# Mutations in an antibody Fv modelled against a Ner DNA-binding domain

The binder covered a surface of helices and connecting loops, mixing acidic, basic and small nonpolar side chains, on a Ner winged helix-turn-helix DNA-binding domain-containing protein from Desulfuromonas. All structures, and every verdict on whether a mutation strengthened, weakened or maintained binding, were computed rather than measured.

Target sequence: MAEQEVTPQTPLEIKIALMRKNCLQADIARTCEVSRSHVNRVIQGNVVSDRVQRQIASEIGYPVEEVFPDRYPASGPGPRVQPVEHRAAS

Starting Fv: VH: EVQLVESGGSVVQPGRALRLSCAASGIILSDDNSYWVRQAPGKGLEWLGVIKPKTGSTYYADSVKGRFTISRDNSKNTLYLQMNSLRIEDTAVYYCAKVILKSPFSNKLDGVWGQGTTVTVSS VL: QSVLTQPRSVSGSPGQSVTISCTGTSSKPVDWDAVSWYQQHPGKAPKFMIYDVSERASGVPDRFSGSKSGNTASLIISGLQAEDEADYYCSSFPDDNHRVFGGGTQLTVL

Computed backbone of the complex, before any changes:
Amino acid sequence: MAEQEVTPQTPLEIKIALMRKNCLQADIARTCEVSRSHVNRVIQGNVVSDRVQRQIASEIGYPVEEVFPDRYPASGPGPRVQPVEHRAAS
Amino acid sequence: EVQLVESGGSVVQPGRALRLSCAASGIILSDDNSYWVRQAPGKGLEWLGVIKPKTGSTYYADSVKGRFTISRDNSKNTLYLQMNSLRIEDTAVYYCAKVILKSPFSNKLDGVWGQGTTVTVSS
Amino acid sequence: QSVLTQPRSVSGSPGQSVTISCTGTSSKPVDWDAVSWYQQHPGKAPKFMIYDVSERASGVPDRFSGSKSGNTASLIISGLQAEDEADYYCSSFPDDNHRVFGGGTQLTVL
């Protein structure tokens, strides 16, 4: 039975994905030279940081635009300022 | 105690090659990024490149890309800088450096630098 | 050609405060959420002092602090002491894989 893989997006899902890769938030912090609390704020969605978000996505093995879709819109003719149709419709 | 010790600096002629070593103790080099940084006489710090943990991917400053190669020997816990096609402007003190967490219980980062090794490129 | 611009020198008297600035150019942006500061005494290796803009590295006294505003980061040294006389470098990341240093600032304690 193949189980559908869900891209981690919520703080809990991201933390679980990091644990499965044996990657601590402290490892992200050390690599990016930021504090652990900085990394946690990015995971919680309270701070936007391109470098930290890309490092997280890289460690868990997903495209950064899938893990952080609000920061990195997938596609479109221009900026996505209104998610009238949420991703669930696709 | 965590230490980094550079060696291999010498006086060489332009166009020659030289390999620098950075021996680490008290830490495992492959756990964190490892950097090379140089400082020409009377000048500021210049970042040269990095070797990433785990993957060992390397990235370089434009000033040395294609001429310098960073490598790591995990069995000897030693970082290397292979410098080819040396130029007079490569004359500097060369440092290896890391940003680490000294223990799993620490919430603060620490920086570790070697004492430096001097490379002089002259005719 | 330094991406990060620092004043060439600053000075202060013992017990006073000084601020060292680190300013980026709009043409070569860096990560202003990951600024670090290094201290270097003559003939010595640099010492990691501040990271994450304002976090003190291990063993760094609290009279050293950092801040940022726009494309400028600042190192603030309060209660100046004679041993603070050194060169100071800011550093940040233009991208995920590269680092740059500022040109350095010579601090003199008068």

Residues were numbered sequentially along each chain, not by an antibody numbering scheme. Binder residues carry the prefix VH or VL.

In the starting model, VH D31, VH D32 and VH L109 contacted target R30. Target E33 was surrounded by VH Y35, VH V99, VH L109, VL F93 and VL R99. VL D52 lay against target V34, S35 and H38, and VL D31 paired with target R51. Each design was built on and compared with the current lead, initially this Fv.

## Design 1: VH V99F + VL F93Y

VH V99 in CDR-H3 packed against target E33, and VL F93 in CDR-L3 against target E33 and R51. With the first enlarged and the second given a hydroxyl, the design ranked worse than the starting Fv.

Both new residues kept their packing, and VL Y93 added a hydrogen bond to target E33. However, the binder shifted, gaining contacts through CDR-H3 while losing others, including the hydrogen bond from VL D52 to target H38. Extra bulk around target E33 may have forced the move, but neither mutation could be blamed individually.

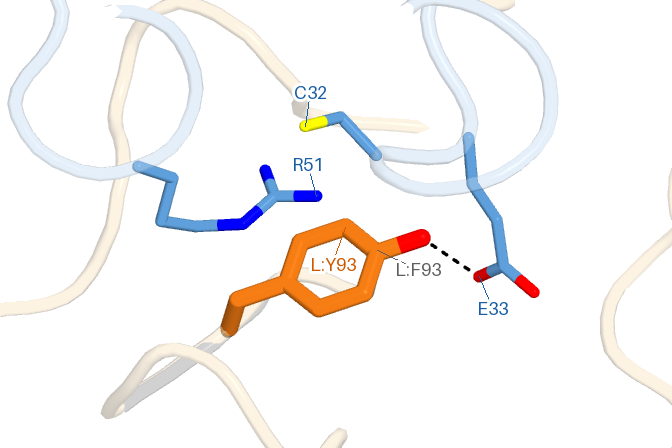
VL F93Y near target C32, E33 and R51, with the old binder laid onto the new pose, the old side chain in gray, the new one in orange and target residues in blue. In every panel, a dashed line is a polar contact in that particular model; the description keeps to bonds found in a majority of the models.

## Design 2: VH Y35M + VL F93I

VH Y35 in CDR-H1 donated a hydrogen bond to target E33, which VL F93 also touched along with target R51. Replacing both rings with nonaromatic, hydrophobic side chains made predicted binding far weaker.

No reliable pose emerged. Methionine could not supply the tyrosine's hydrogen bond and isoleucine lacked the flat face of phenylalanine, so either change may have contributed.

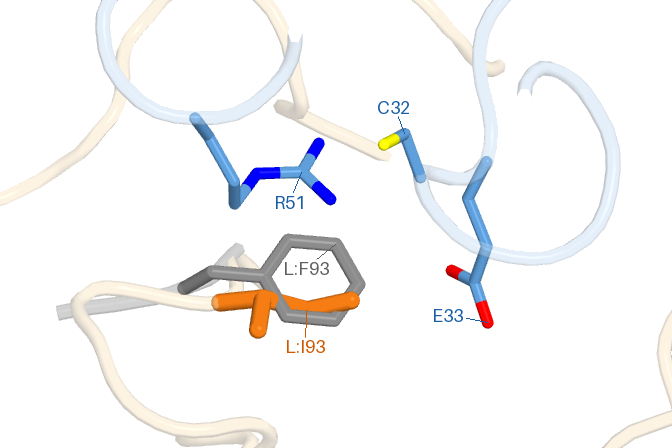
VL F93I with target C32, E33 and R51.

## Design 3: VL R99Y

VL R99 in CDR-L3 formed a salt bridge with target E33. The tyrosine variant scored above the starting Fv and became the current lead.

VL Y99 itself made no stable contact with the target. In a shifted pose, VH N33 hydrogen-bonded to target E33, VH Y35 packed against it, and VH L101 reached target A26, while a few contacts with target R30, V34 and H38 disappeared. The gain probably came from this rearrangement.

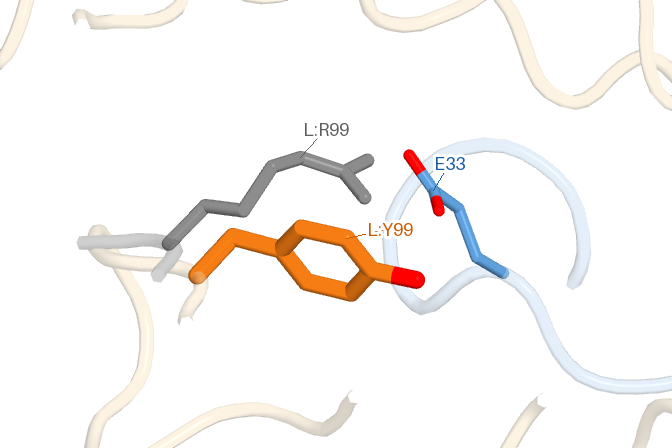
VL R99Y with target E33.

## Design 4: VL D31N

VL D31 in CDR-L1 held target R51 in a salt bridge. When the aspartate became its neutral amide, the modelled interface deteriorated.

VL N31 merely rested against the arginine, and a new hydrogen bond from VL D33 to target S49 did not compensate. Because the two side chains are nearly the same size, loss of the negative charge was the likely cause.

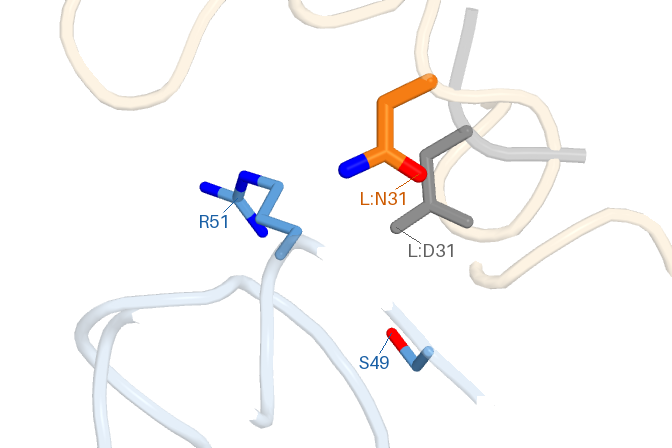
VL D31N with target S49 and R51.

## Design 5: VH D32Q + VL F93Q

VH D32 in CDR-H1 packed against target R30 and formed a salt bridge with it, while VL F93 lay against target E33 and R51. The double glutamine variant scored far below the current lead.

The complex could not be modelled with confidence. Removing a charge pair and an aromatic surface together may have loosened the hold of both chains, although their separate effects were unresolved.

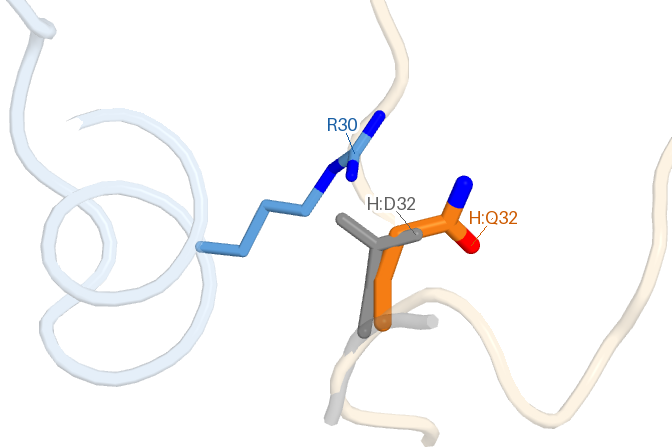
VH D32Q with target R30, the variant laid onto the earlier design's pose.

## Design 6: VL F93N

Here VL F93, with its packing against target E33 and R51, was mutated alone. The design ranked far worse.

Again there was no dependable pose. This lead, which lacked the VL R99 salt bridge, apparently relied on the ring in a way that a small polar side chain could not match.

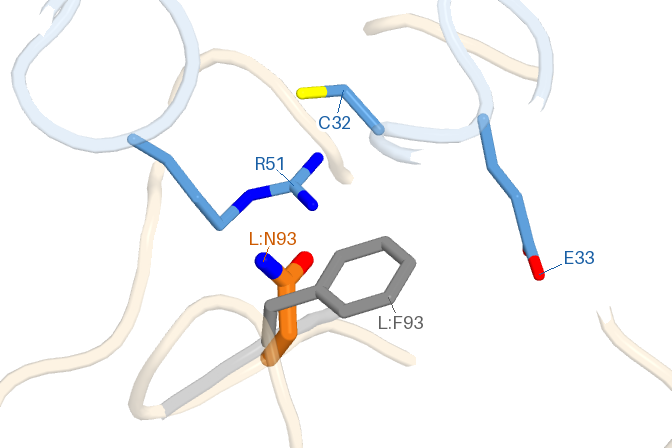
VL F93N with target C32, E33 and R51, the variant laid onto the earlier design's pose.

## Design 7: VL D96L

VL D96 in CDR-L3 only grazed target R51 and R54. With leucine in its place, predicted binding was stronger, and the design became the current lead, carrying VL R99Y + VL D96L.

VL L96 packed against target R51 and Q55, whose side chains offer nonpolar methylene groups beneath their polar tips. The mutation also removed a negative charge that had been close to target D50 in the starting model. Both effects plausibly helped.

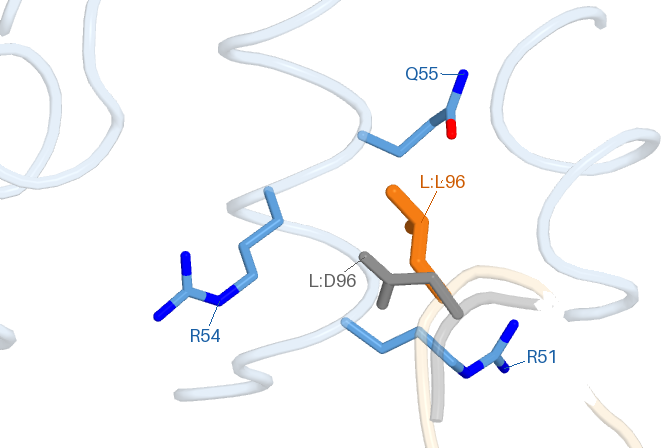
VL D96L with target R51, R54 and Q55.

## Design 8: VL L96W

VL L96, now resting on target R51 and Q55, was enlarged to tryptophan. This design scored below the current lead.

The indole contacted target R54 and S58 instead. It was probably too large for the space the leucine occupied, suggesting that fit mattered as well as hydrophobicity.

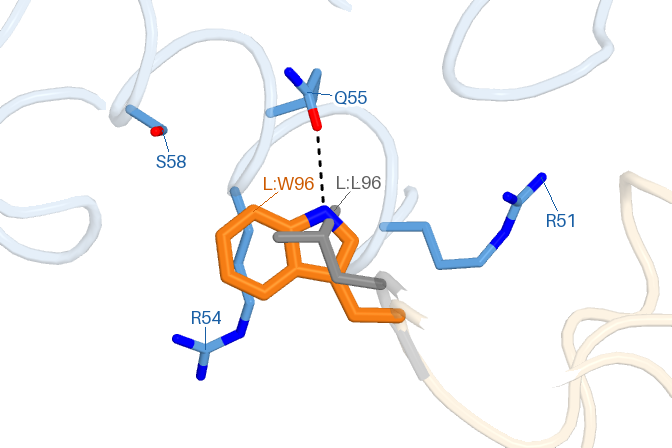
VL L96W with target R51, R54, Q55 and S58.

## Design 9: VH N107D

VH N107 in CDR-H3 hydrogen-bonded to the backbone of target R36 and S37 and to the S37 side chain. Aspartate left the ranking essentially unchanged and was not adopted.

VH D107 reproduced these bonds. The position seemed to call for a short hydrogen-bond acceptor, with no evident benefit from a charge.

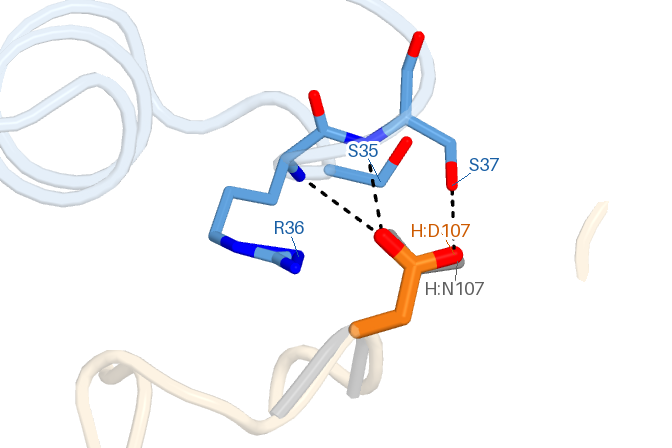
VH N107D with target S35, R36 and S37.

## Design 10: VL Y99R

VL Y99 had no persistent target contact, and this mutation restored the original arginine. The modelled interface improved, giving a new lead that differed from the start only by VL D96L.

The salt bridge to target E33 returned, while VH Y35 lost its hold on that glutamate. Since the opposite mutation had helped earlier, the preference appeared to depend on context. With VL L96 present, the charge pair may have been better placed, though the contacts did not fully explain the reversal.

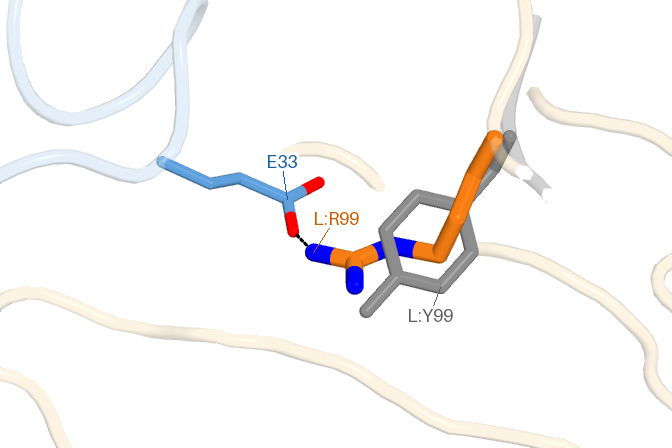
VL Y99R with target E33.

## Design 11: VH N107D

In the new lead, VH N107 still bonded to the backbone of target R36 and S37 and to the serine hydroxyl. Aspartate again scored about level, and asparagine was retained.

The hydrogen bonds persisted, with some added packing against target S37. The two residues thus appeared interchangeable in both backgrounds.

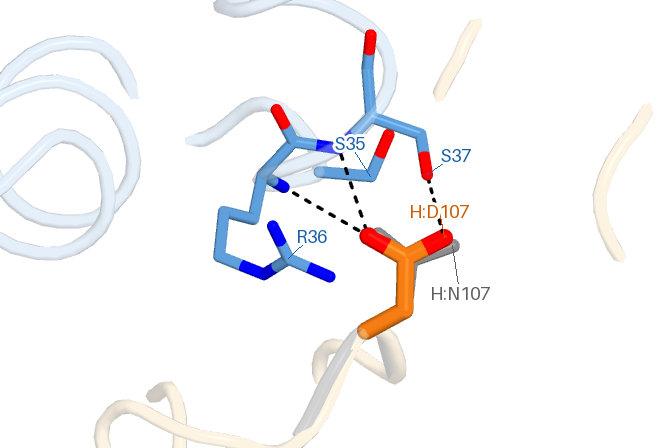
VH N107D with target S35, R36 and S37.

## Design 12: VH L101R + VL Y51F

VH L101 in CDR-H3 packed against target A26 and R30 and made a backbone hydrogen bond to R30. The framework residue VL Y51 only brushed target S35. Predicted binding was far weaker for the double mutant.

VH R101 lost the leucine's contacts and placed a positive charge near target R30. VL F51 had no consistent contact, and VH L109 came away from target E33. Repulsion and lost packing at VH 101 offered the likeliest explanation, although neither mutation was tested alone.

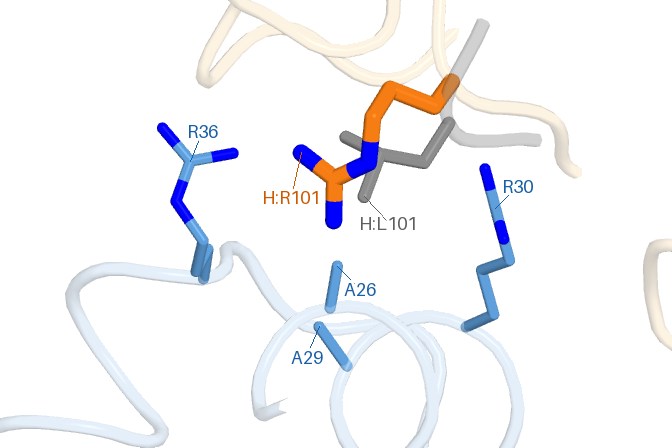
VH L101R with target A26, A29, R30 and R36.

## Design 13: VH P53Y

VH P53 in CDR-H2 made only marginal contact with target T31. The tyrosine variant ranked about the same as the current lead and was set aside.

VH Y53 hydrogen-bonded to target D27 and packed against D27 and R30. Further contacts appeared, including one from VH K52 to the backbone of target T31. However, VH D32 no longer packed against target R30, nor VH L109 against target E33, so gains and losses may have cancelled.

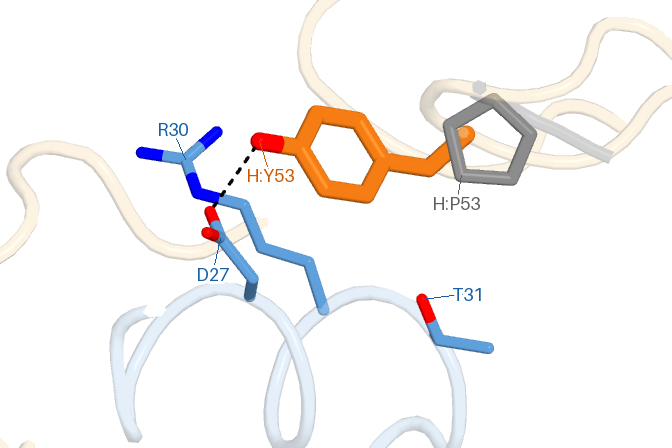
VH P53Y with target D27, R30 and T31.

## Design 14: VL F93N

VL F93 still packed against target E33 and R51 when asparagine was tried in the current lead. This time predicted binding was about equal, and the lead stayed as it was.

VL N93 touched only target R51, while VH N33 replaced VH L109 against target E33. The contrast with design 6 pointed to the restored VL R99, the added VL L96, or both, as making the ring less necessary.

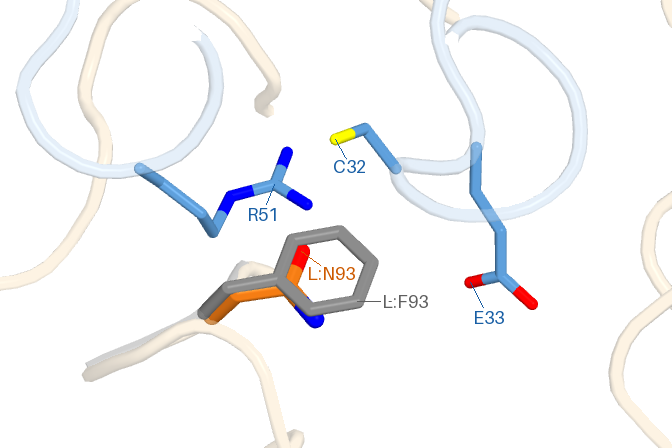
VL F93N with target C32, E33 and R51.

## Design 15: VL F93I

The same phenylalanine, lying against target E33 and R51, was changed to isoleucine on its own. The design ranked worse.

VL I93 kept both partners, and VH L109 gained packing against target S35, so the contacts did not account for the decline. Given that asparagine was tolerated in this lead, the branched shape of isoleucine may have fitted poorly.

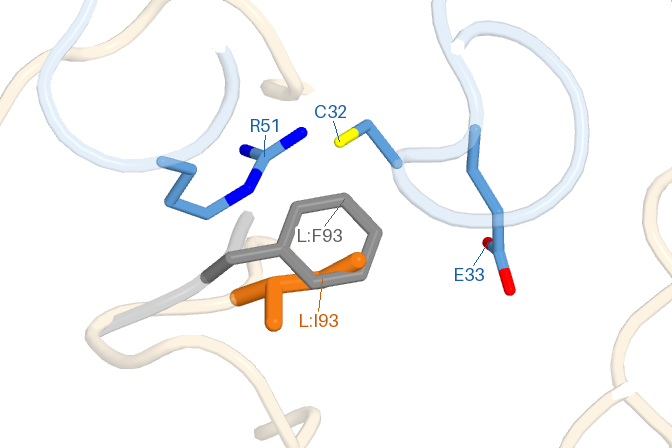
VL F93I with target C32, E33 and R51.

## Design 16: VH P53Y + VL D33S

VH P53 lay at the edge of target T31, and VL D33 in CDR-L1 packed against target H38. Mutated together, they scored above the current lead and were both carried forward.

VH Y53 again engaged target D27 and R30, and VL S33 formed a hydrogen bond with target H38. VH N107 lost its bond to the backbone of target R36, and VH L109 left target E33. Because VH P53Y alone had been neutral, the gain apparently required the serine, whose small hydroxyl group may have suited the histidine better than a carboxylate. Whether it would have helped without the tyrosine was untested.

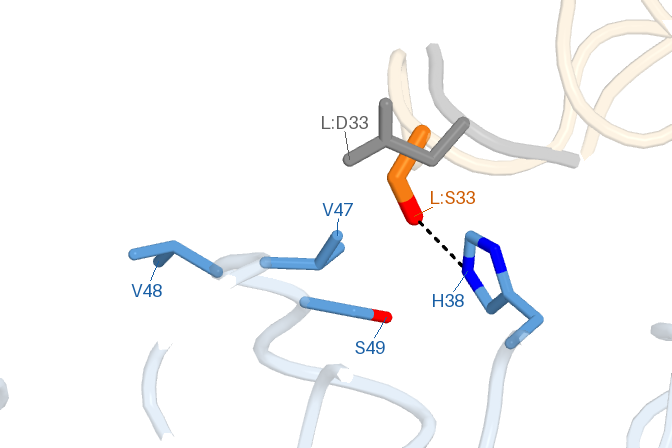
VL D33S with target H38, V47, V48 and S49.

## Design 17: VH S106I

VH S106 in CDR-H3 scarcely reached target R36. Isoleucine produced no clear change in score and was not kept.

VH I106 found no lasting contact, and neighbouring VH N107 exchanged a bond to the side chain of target R36 for one to its backbone. The added hydrophobic bulk probably had no surface to rest on.

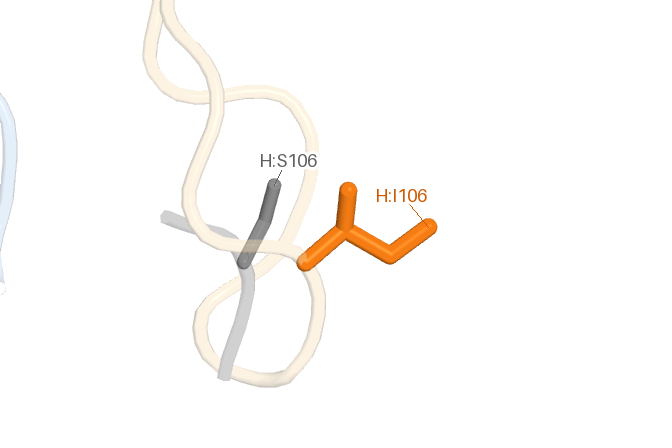
VH S106I, with no target residue close enough to be drawn.

## The final design

Design 16 was the best overall, combining VH P53Y + VL D33S + VL D96L. It ranked far better than the starting Fv, and its interface was predicted with confidence.

Final Fv: VH: EVQLVESGGSVVQPGRALRLSCAASGIILSDDNSYWVRQAPGKGLEWLGVIKYKTGSTYYADSVKGRFTISRDNSKNTLYLQMNSLRIEDTAVYYCAKVILKSPFSNKLDGVWGQGTTVTVSS VL: QSVLTQPRSVSGSPGQSVTISCTGTSSKPVDWSAVSWYQQHPGKAPKFMIYDVSERASGVPDRFSGSKSGNTASLIISGLQAEDEADYYCSSFPDLNHRVFGGGTQLTVL

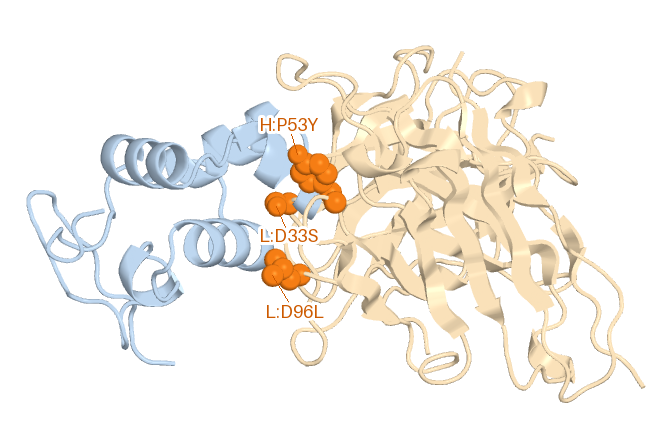
The whole final complex, with the target in pale blue, the binder in pale orange and the side chains that differ from the start as orange spheres.

## What the predictions favored

The modelled interface centred on target R30, E33 and R51. The predictions favored a negative charge at VL 31 opposite target R51, with a medium-sized hydrophobic residue, leucine, at VL 96 against target R51 and Q55. Once that leucine was present, arginine at VL 99 was the preferred partner for target E33. Phenylalanine at VL 93 was the safest choice between target E33 and R51, as asparagine was tolerated in only one of two backgrounds.

At target R30, the best model kept the VH D32 salt bridge and the nonpolar packing of VH L101, although both positions were varied only in double mutants. The stretch from target S35 to H38 was met by short hydrogen-bonding side chains: aspartate at VL 52, asparagine or aspartate at VH 107, and serine at VL 33. That serine was favored together with VH Y53, which reached target D27.

The predictions argued against neutralizing VL D31, placing tryptophan at VL 96 or isoleucine at VL 93 and, less certainly, putting a positive charge beside target R30 or crowding target E33. Added contacts alone did not ensure stronger predicted binding, and a mutation's effect could change with the rest of the binder.